Interviewer: This site on a bacterial archease domain-containing protein mixes aromatic and aliphatic side chains with charged groups and exposed backbone. How does a binder cover the greasy parts while satisfying the polar ones?

The target sequence is: MASFSFSEDPNGGVGLEVIAKDHFELFNAASGALCLFMWDQETVEEREEIPIAWYGFDIPTTVVGLLSELLFQMDNGWVFKRFITHSLEEVDELDERHRKKQMKITGVAYGERFRPEHHVARFPVQAVLLPRLKVKEVDEGLRLYCVLDA

The starting minibinder, 93 residues long, is: SADLMRRIGAVLGRLLSQMKALHEAGVADDETLRRVTEAYERAKTIEAARRFFELFIAIMRRLTDEGAEDEFDGNVVPRILRYAEVSMDRFLN

Modelled complex:
């Protein structure tokens, strides 16, 4: 069972901690936490689905890429309640500068078009930061810590 | 189009936030932050946005080559570089 919490990061911004049993739960919980942080969830209905895909090269870049894509869609007039991971695949690809793995996440964000007379915003998020990001194994699976530039 | 430029601008803003965080962590110096900030402010067209990406990526490649200090798992600078490269490919290629 995944859990998350928010805190004040000592160097500024909002810390997001997620504990999850596997990567799918980690992505789902981190995404749900972002949506909860930004929007009063009682005002958001899952009327539509938006497919999301992103390429990273490891779990940290994939998480930040996913969350950043959610921010991008919300900038484009969407409000989300949750994201559900459908697949996470490792692919090998030679980068022209460095040999690097690619990791592809796919899934679906659930929500609706933003309606200013209806949706209640909470806290805006400018970016999900890679500095101070941590992902490590723990007894219950995985622990993610990242900072929201909020 | 205006919609595309707005979407690119949001991505550039997120890259600027990464640079500010690197600066606060002591990985990027004042001049580097100033150059990226100035490039961000000038990025009002697709051509200027491409120049921002190129500057940002060049800076991050240099920092990667210098072995800039890591905060947690030793890979923060290469991770930001990869994020920028994927973003550029997605929106400008």
């Amino acid at each position: 069972m995944a859990s998350f919490s928010f805190s004040e990061d000592p160097n500024g911004g909002v810390g997001l901690e997620v504990i999850a049993k596997d990567h799918f739960e980690l992505f789902n919980a981190a995404s749900g936490a972002l949506c909860l942080f930004m929007w009063d969830q009682e005002t958001v209905e899952e009327r539509e689905e938006i497919p999301i895909a992103w390429y990273g090269f490891d779990i940290p870049t994939t998480v930040v890429g996913l969350l950043s894509e959610l921010l991008f869609q919300m900038d484009n007039g969407w409000v989300f309640k949750r994201f559900i991971t459908h697949s996470l695949e490792e692919v090998d690809e030679l980068d022209e500068r460095h040999r690097k793995k690619q990791m592809k996440i796919t899934g679906v964000a659930y929500g609706e078009r933003f309606r200013p007379e209806h949706h209640v915003a909470r806290f805006p998020v400018q970016a999900v930061l890679l500095p101070r990001l941590k992902v490590k194994e723990v007894d219950e699976g995985l622990r993610l810590y990242c900072v929201l530039d909020a | 189009s205006a919609d595309l430029m707005r979407r690119i601008g949001a991505v550039l803003g997120r890259l600027l936030s990464q640079m500010k965080a690197l600066h606060e962590a002591g990985v990027a110096d004042d001049e580097t932050l100033r150059r990226v900030t100035e490039a961000y402010e000038r990025a009002k067209t697709i051509e200027a946005a491409r120049r921002f990406f190129e500057l940002f990526i060049a800076i991050m490649r240099r920092l990667t080559d210098e072995g800039a200090e890591d905060e947690f798992d030793g890979n923060v600078v290469p991770r930001i570089l990869r994020y920028a490269e994927v973003s550029m490919d997605r929106f400008l290629n």

Designer: It starts with two helices against the site. Helix 1 runs from target F72 and D75 to the segment from Q126 to P131, while helix 4 reaches target W54, F57, E69 and L130. All structures and outcomes here are computed predictions, untested by experiment.

Interviewer: What happens with R61K, in binder helix 3?

Designer: R61 has no lasting contact with the target. The candidate ranks about level with the starting design, which remains the current lead. Lysine finds no steady partner either, and keeping the positive charge probably leaves little to distinguish them.

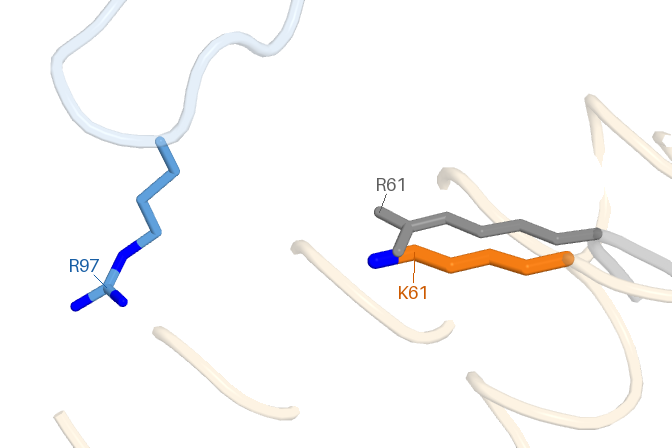
R61K near target R97, with the old side chain in gray, the new one in orange and target residues in blue. The close-ups each come from a single predicted structure, whose polar contacts are dashed; the discussion ignores those that don't recur across predictions.

Interviewer: How about L22W, in helix 1?

Designer: L22 rests against target P131. With tryptophan, the modelled interaction gets much weaker. The new ring still meets P131, so the contacts don't explain the drop, though its bulk may be hard to accommodate.

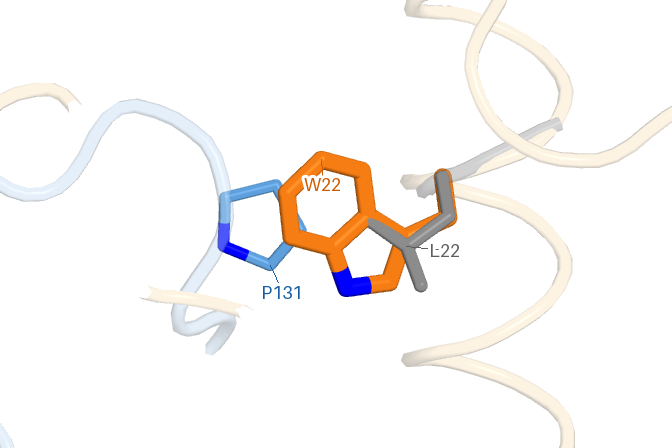
L22W beside target P131.

Interviewer: R82D reverses a charge in helix 4. What follows?

Designer: R82 lies against target F57 and Q102. Predicted affinity is essentially unchanged. Aspartate keeps F57, touches target T61 and forms a salt bridge with target R99, as does binder E85. The new pairings may offset whatever the arginine supplies.

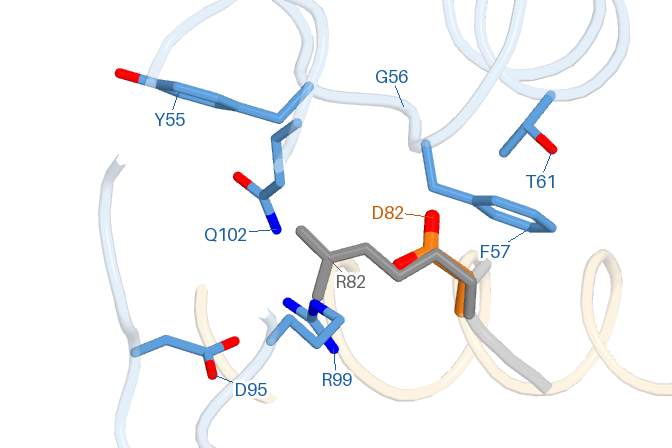
R82D with target F57, T61, R99 and Q102.

Interviewer: And a neutral side chain there, R82Q?

Designer: This replaces the same arginine against target F57 and Q102, and the candidate ranks about the same. Glutamine touches target F57 and H98 and hydrogen bonds to the backbone of Y55. The position seems not to need a particular charge.

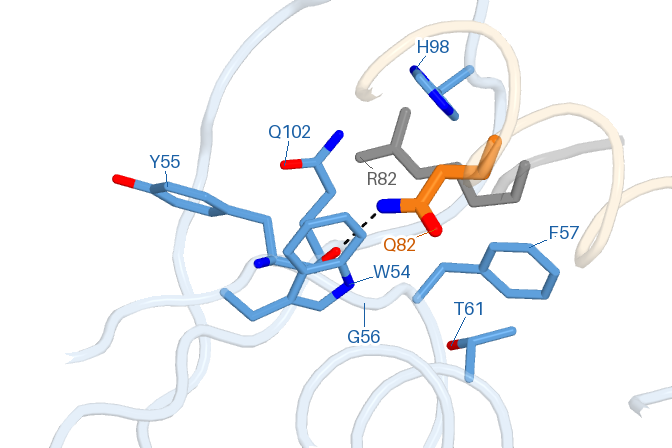
R82Q with target Y55, F57, H98 and Q102.

Interviewer: What does E71Q do in the loop before helix 4?

Designer: E71 has no steady partner on the target. The candidate underperforms in silico. Glutamine has no partner either, and contacts gained elsewhere, including binder E85 with target R99, leave the decline unexplained.

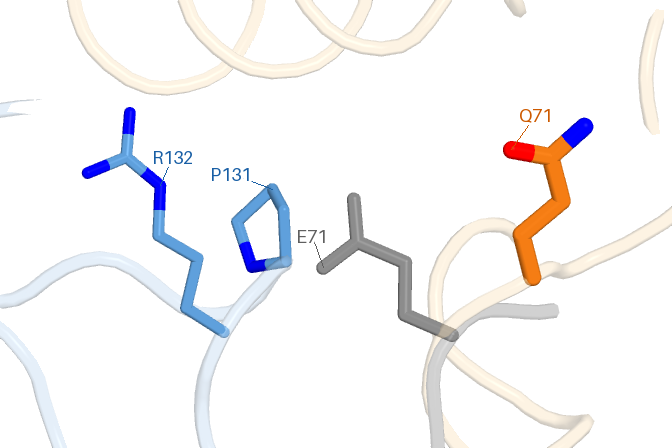
E71Q with target P131 and R132.

Interviewer: What about Q18Y, in helix 1?

Designer: Q18 hydrogen bonds to the target backbone at V128 and L130 and leans on L129. Predicted affinity decreases sharply. Tyrosine keeps the V128 bond and touches L129 through P131, but loses the L130 bond, while binder V11 leaves target F72. An amide can both donate and accept hydrogen bonds over a short span, a geometry the longer phenol probably cannot match.

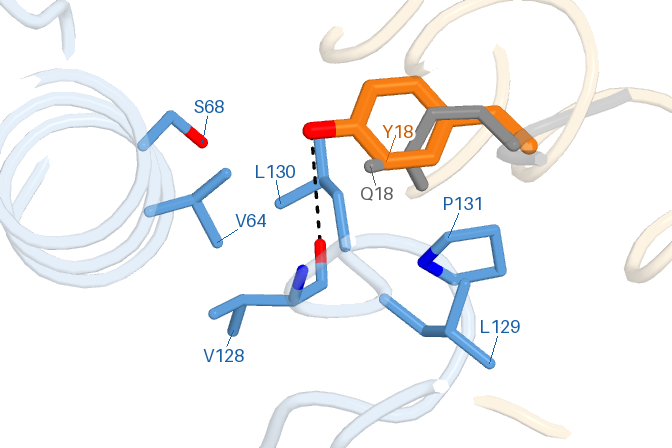
Q18Y with target V128, L129, L130 and P131.

Interviewer: And its neighbor, S17A?

Designer: S17 hydrogen bonds to target D149. The candidate ranks higher and becomes the current lead, so A17 carries forward. Alanine only grazes target A127, L129 and D149, and binder Y83 gains a hydrogen bond to target S68. Alanine favors a helix and has no hydroxyl to strip of water, which may outweigh the lost bond.

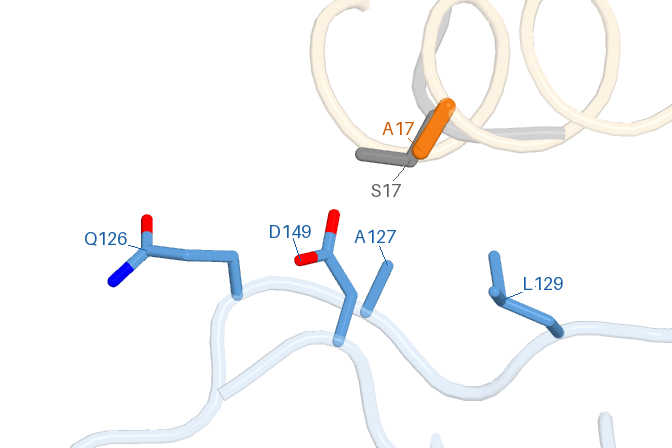
S17A with target A127, L129 and D149.

Interviewer: How does S87Q fare in helix 4?

Designer: S87 just brushes target W54. The edit is predicted to destabilize the complex. Glutamine makes no more of W54, and hydrogen bonds from binder R82 to target Q102 and binder Y83 to target S68 disappear. The longer side chain may unsettle its neighbors.

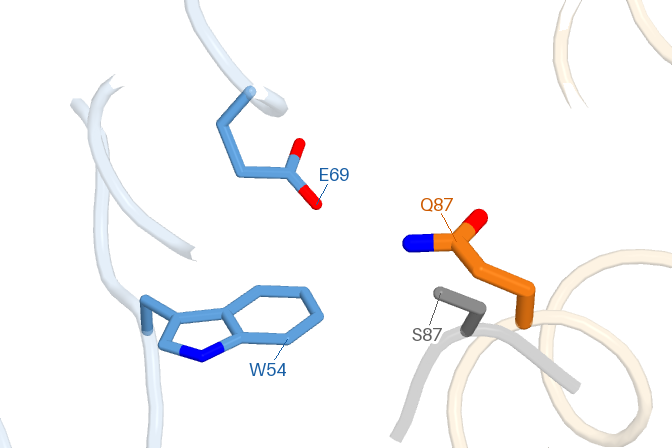
S87Q with target W54 and E69.

Interviewer: A turn further along, what about R90Y?

Designer: R90 forms a salt bridge with target E69. The candidate ranks far lower than the current lead. Tyrosine makes no sustained contact, and binder Y83 and V11 come away from target W54 and F72, respectively. The charge pair probably helps seat this end of the helix.

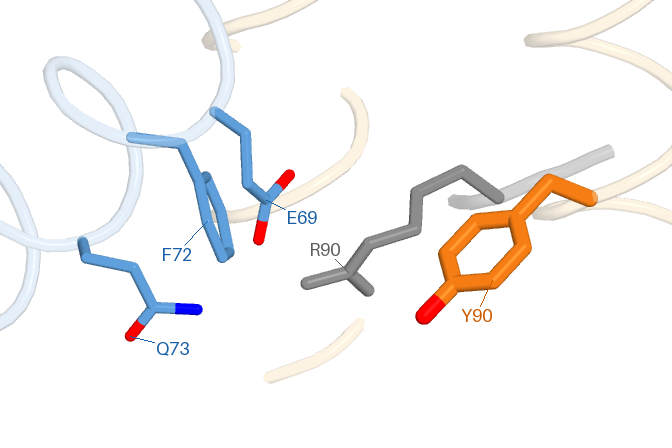
R90Y with target E69, F72 and Q73.

Interviewer: What comes of I80W, in the same helix?

Designer: I80 sits against target L130 and P131. The candidate underperforms in silico by a wide margin. Its placement on the target is too uncertain to describe new contacts. Tryptophan may simply be too large for the space isoleucine fills.

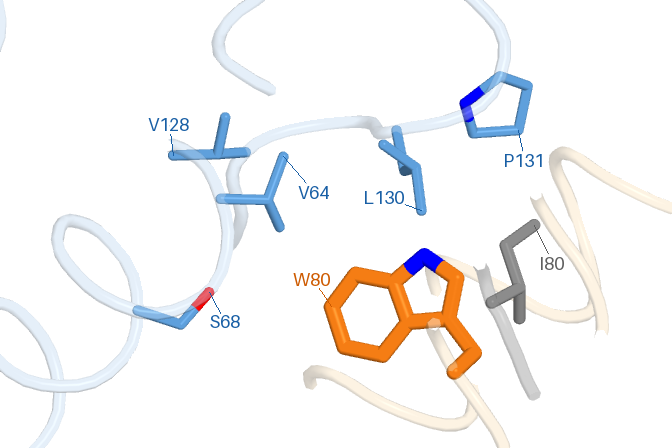
I80W with target V128, L130 and P131.

Interviewer: Back in helix 1, what does R14Y do?

Designer: R14 touches target L71 and A127, pairs with D75 and hydrogen bonds to the backbone of Q126. The modelled interaction gets far weaker. Tyrosine trades all of that for contact with target V64, and the binder shifts. Arginine's combination of reach, charge and hydrogen bonding is probably what suits this spot.

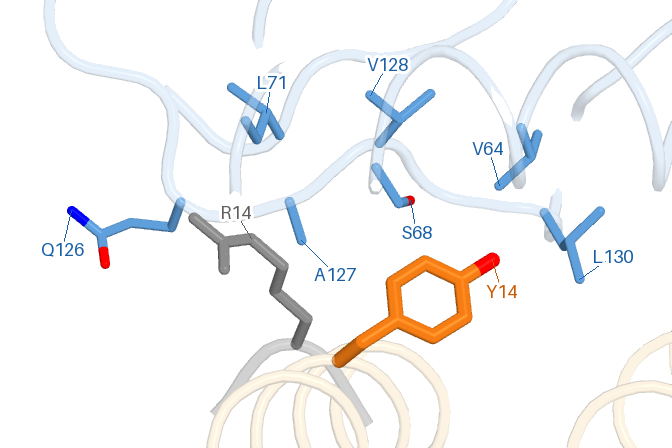
R14Y with target V64, L71, Q126 and A127.

Interviewer: And R79Q, in helix 4?

Designer: R79 lies across target F57, D58, P60, T61 and L130, with a salt bridge to D58. Predicted affinity increases greatly, and this candidate becomes the current lead. Glutamine keeps only T61 and L130, but the binder repositions: its E24 pairs with target R132 and its D73 meets target K134, although its Y83 loses the bond to target S68. The shorter, neutral side chain may allow a better fit overall.

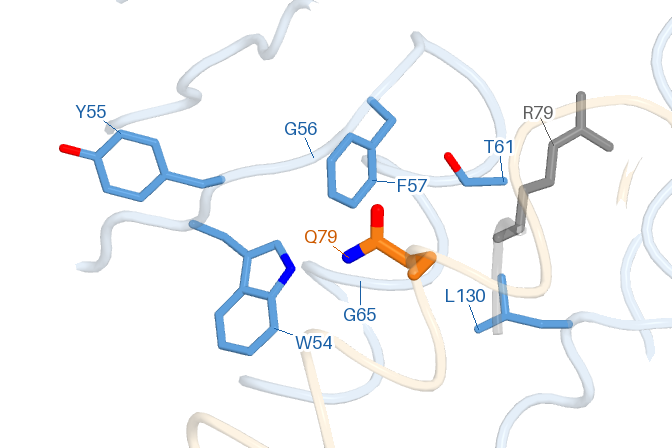
R79Q with target F57, T61 and L130.

Interviewer: What about D73F, in the binder loop?

Designer: D73 now touches target K134 and V135 and hydrogen bonds to the V135 backbone. The ranking hardly moves, so the current lead stays. Phenylalanine meets target P131 instead. Binder F72 gains target L133, while binder N75 loses its contact with target K100 and its backbone bond to target D58. The gains and losses plausibly cancel.

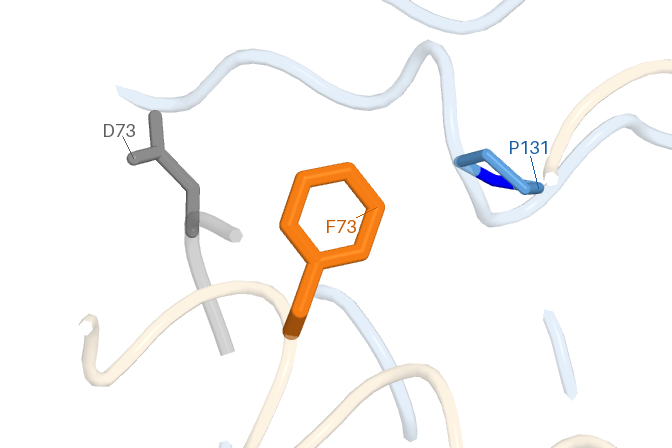
D73F near target P131, with the old binder laid onto the new pose.

Interviewer: How does R7S turn out in helix 1?

Designer: R7 lies along target D75 and N76, hydrogen bonding to the latter. The modelled interaction is about as strong as before, and the edit is not kept. Serine preserves the bond to N76, suggesting that arginine's extra length adds little.

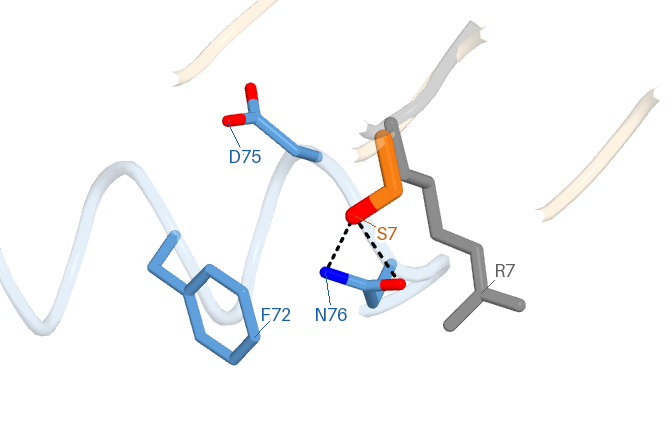
R7S with target F72, D75 and N76.

Interviewer: What does R82Q do with A17 and Q79 in place?

Designer: Here R82 touches target Y55 and F57 and hydrogen bonds to Q102 and the Y55 backbone. The candidate performs on a par with the current lead in silico, so arginine stays. Glutamine reproduces those contacts, which again suggests the charge is dispensable.

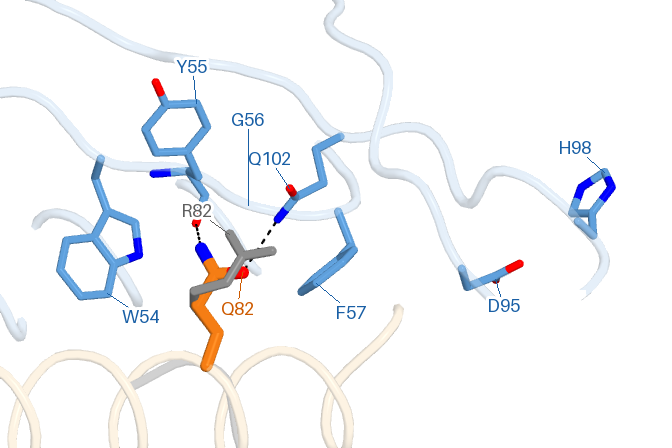
R82Q with target Y55, F57 and Q102.

Interviewer: And A10M, in helix 1?

Designer: A10 makes only glancing contact with target D75 and Q126. Predicted affinity holds about steady, and alanine remains. Methionine settles against D75, but a nonpolar chain probably gains little beside a carboxylate.

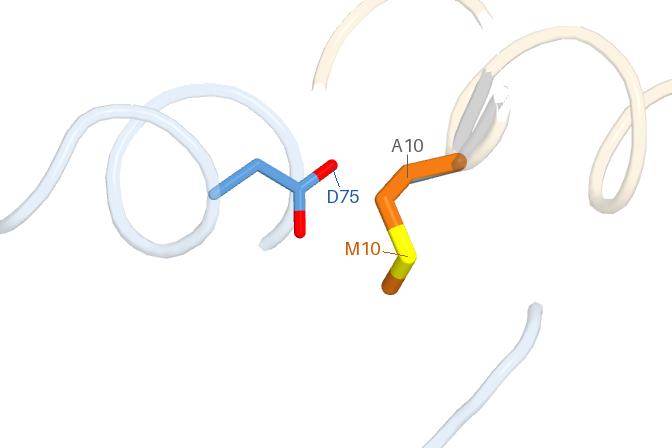
A10M beside target D75.

Interviewer: What happens with V76I, in helix 4?

Designer: V76 rests on target L130 and P131. The candidate ranks alongside the current lead without replacing it. Isoleucine keeps both partners while the nearby binder loop exchanges some contacts, so the extra carbon appears to fit without adding much.

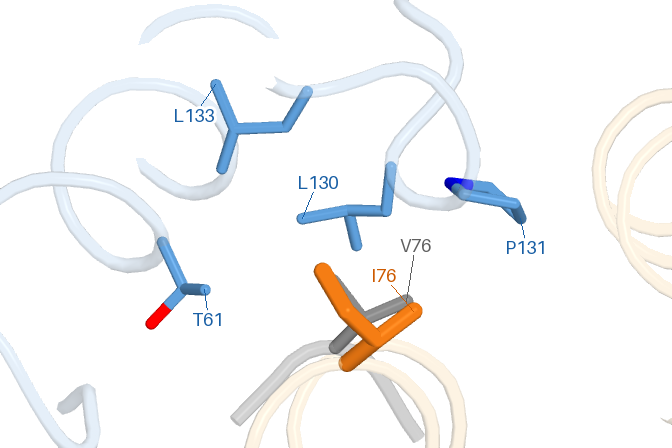
V76I with target T61, L130, P131 and L133.

Interviewer: Which design ranks highest overall?

Designer: The one carrying S17A and R79Q. It far outperforms the starting design in silico, and its interface is predicted with confidence.

Its sequence is: SADLMRRIGAVLGRLLAQMKALHEAGVADDETLRRVTEAYERAKTIEAARRFFELFIAIMRRLTDEGAEDEFDGNVVPQILRYAEVSMDRFLN

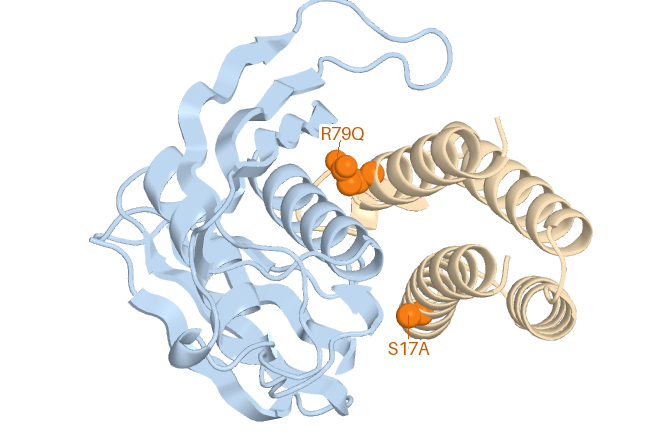
The final complex, with the target in pale blue, the binder in pale orange and the side chains changed by S17A and R79Q as orange spheres.

Interviewer: So what does this target want from a binder?

Designer: The predictions favor well-placed polar side chains around a compact hydrophobic contact. On the binder, that means arginine at 14 for target D75, glutamine at 18 for the target backbone at V128 and L130, and arginine at 90 for target E69. Tyrosine at any of these ranks far lower.

Around target L130 and P131, they favor moderately sized aliphatic residues: binder L22, I80, and valine or isoleucine at 76, with no tryptophan at 22 or 80. Binder V11 and F91 cover target F72, and binder Y83 and V86 cover target W54, though no edit tests those positions.

They also favor alanine over serine at binder position 17 and glutamine over arginine at 79, even at the cost of a hydrogen bond or salt bridge. Binder positions 7, 10, 73 and 82 tolerate the alternatives tried, as does 61 in the starting design. Glutamine at 71 or 87 is disfavored, so a residue with little target contact is not automatically free to change.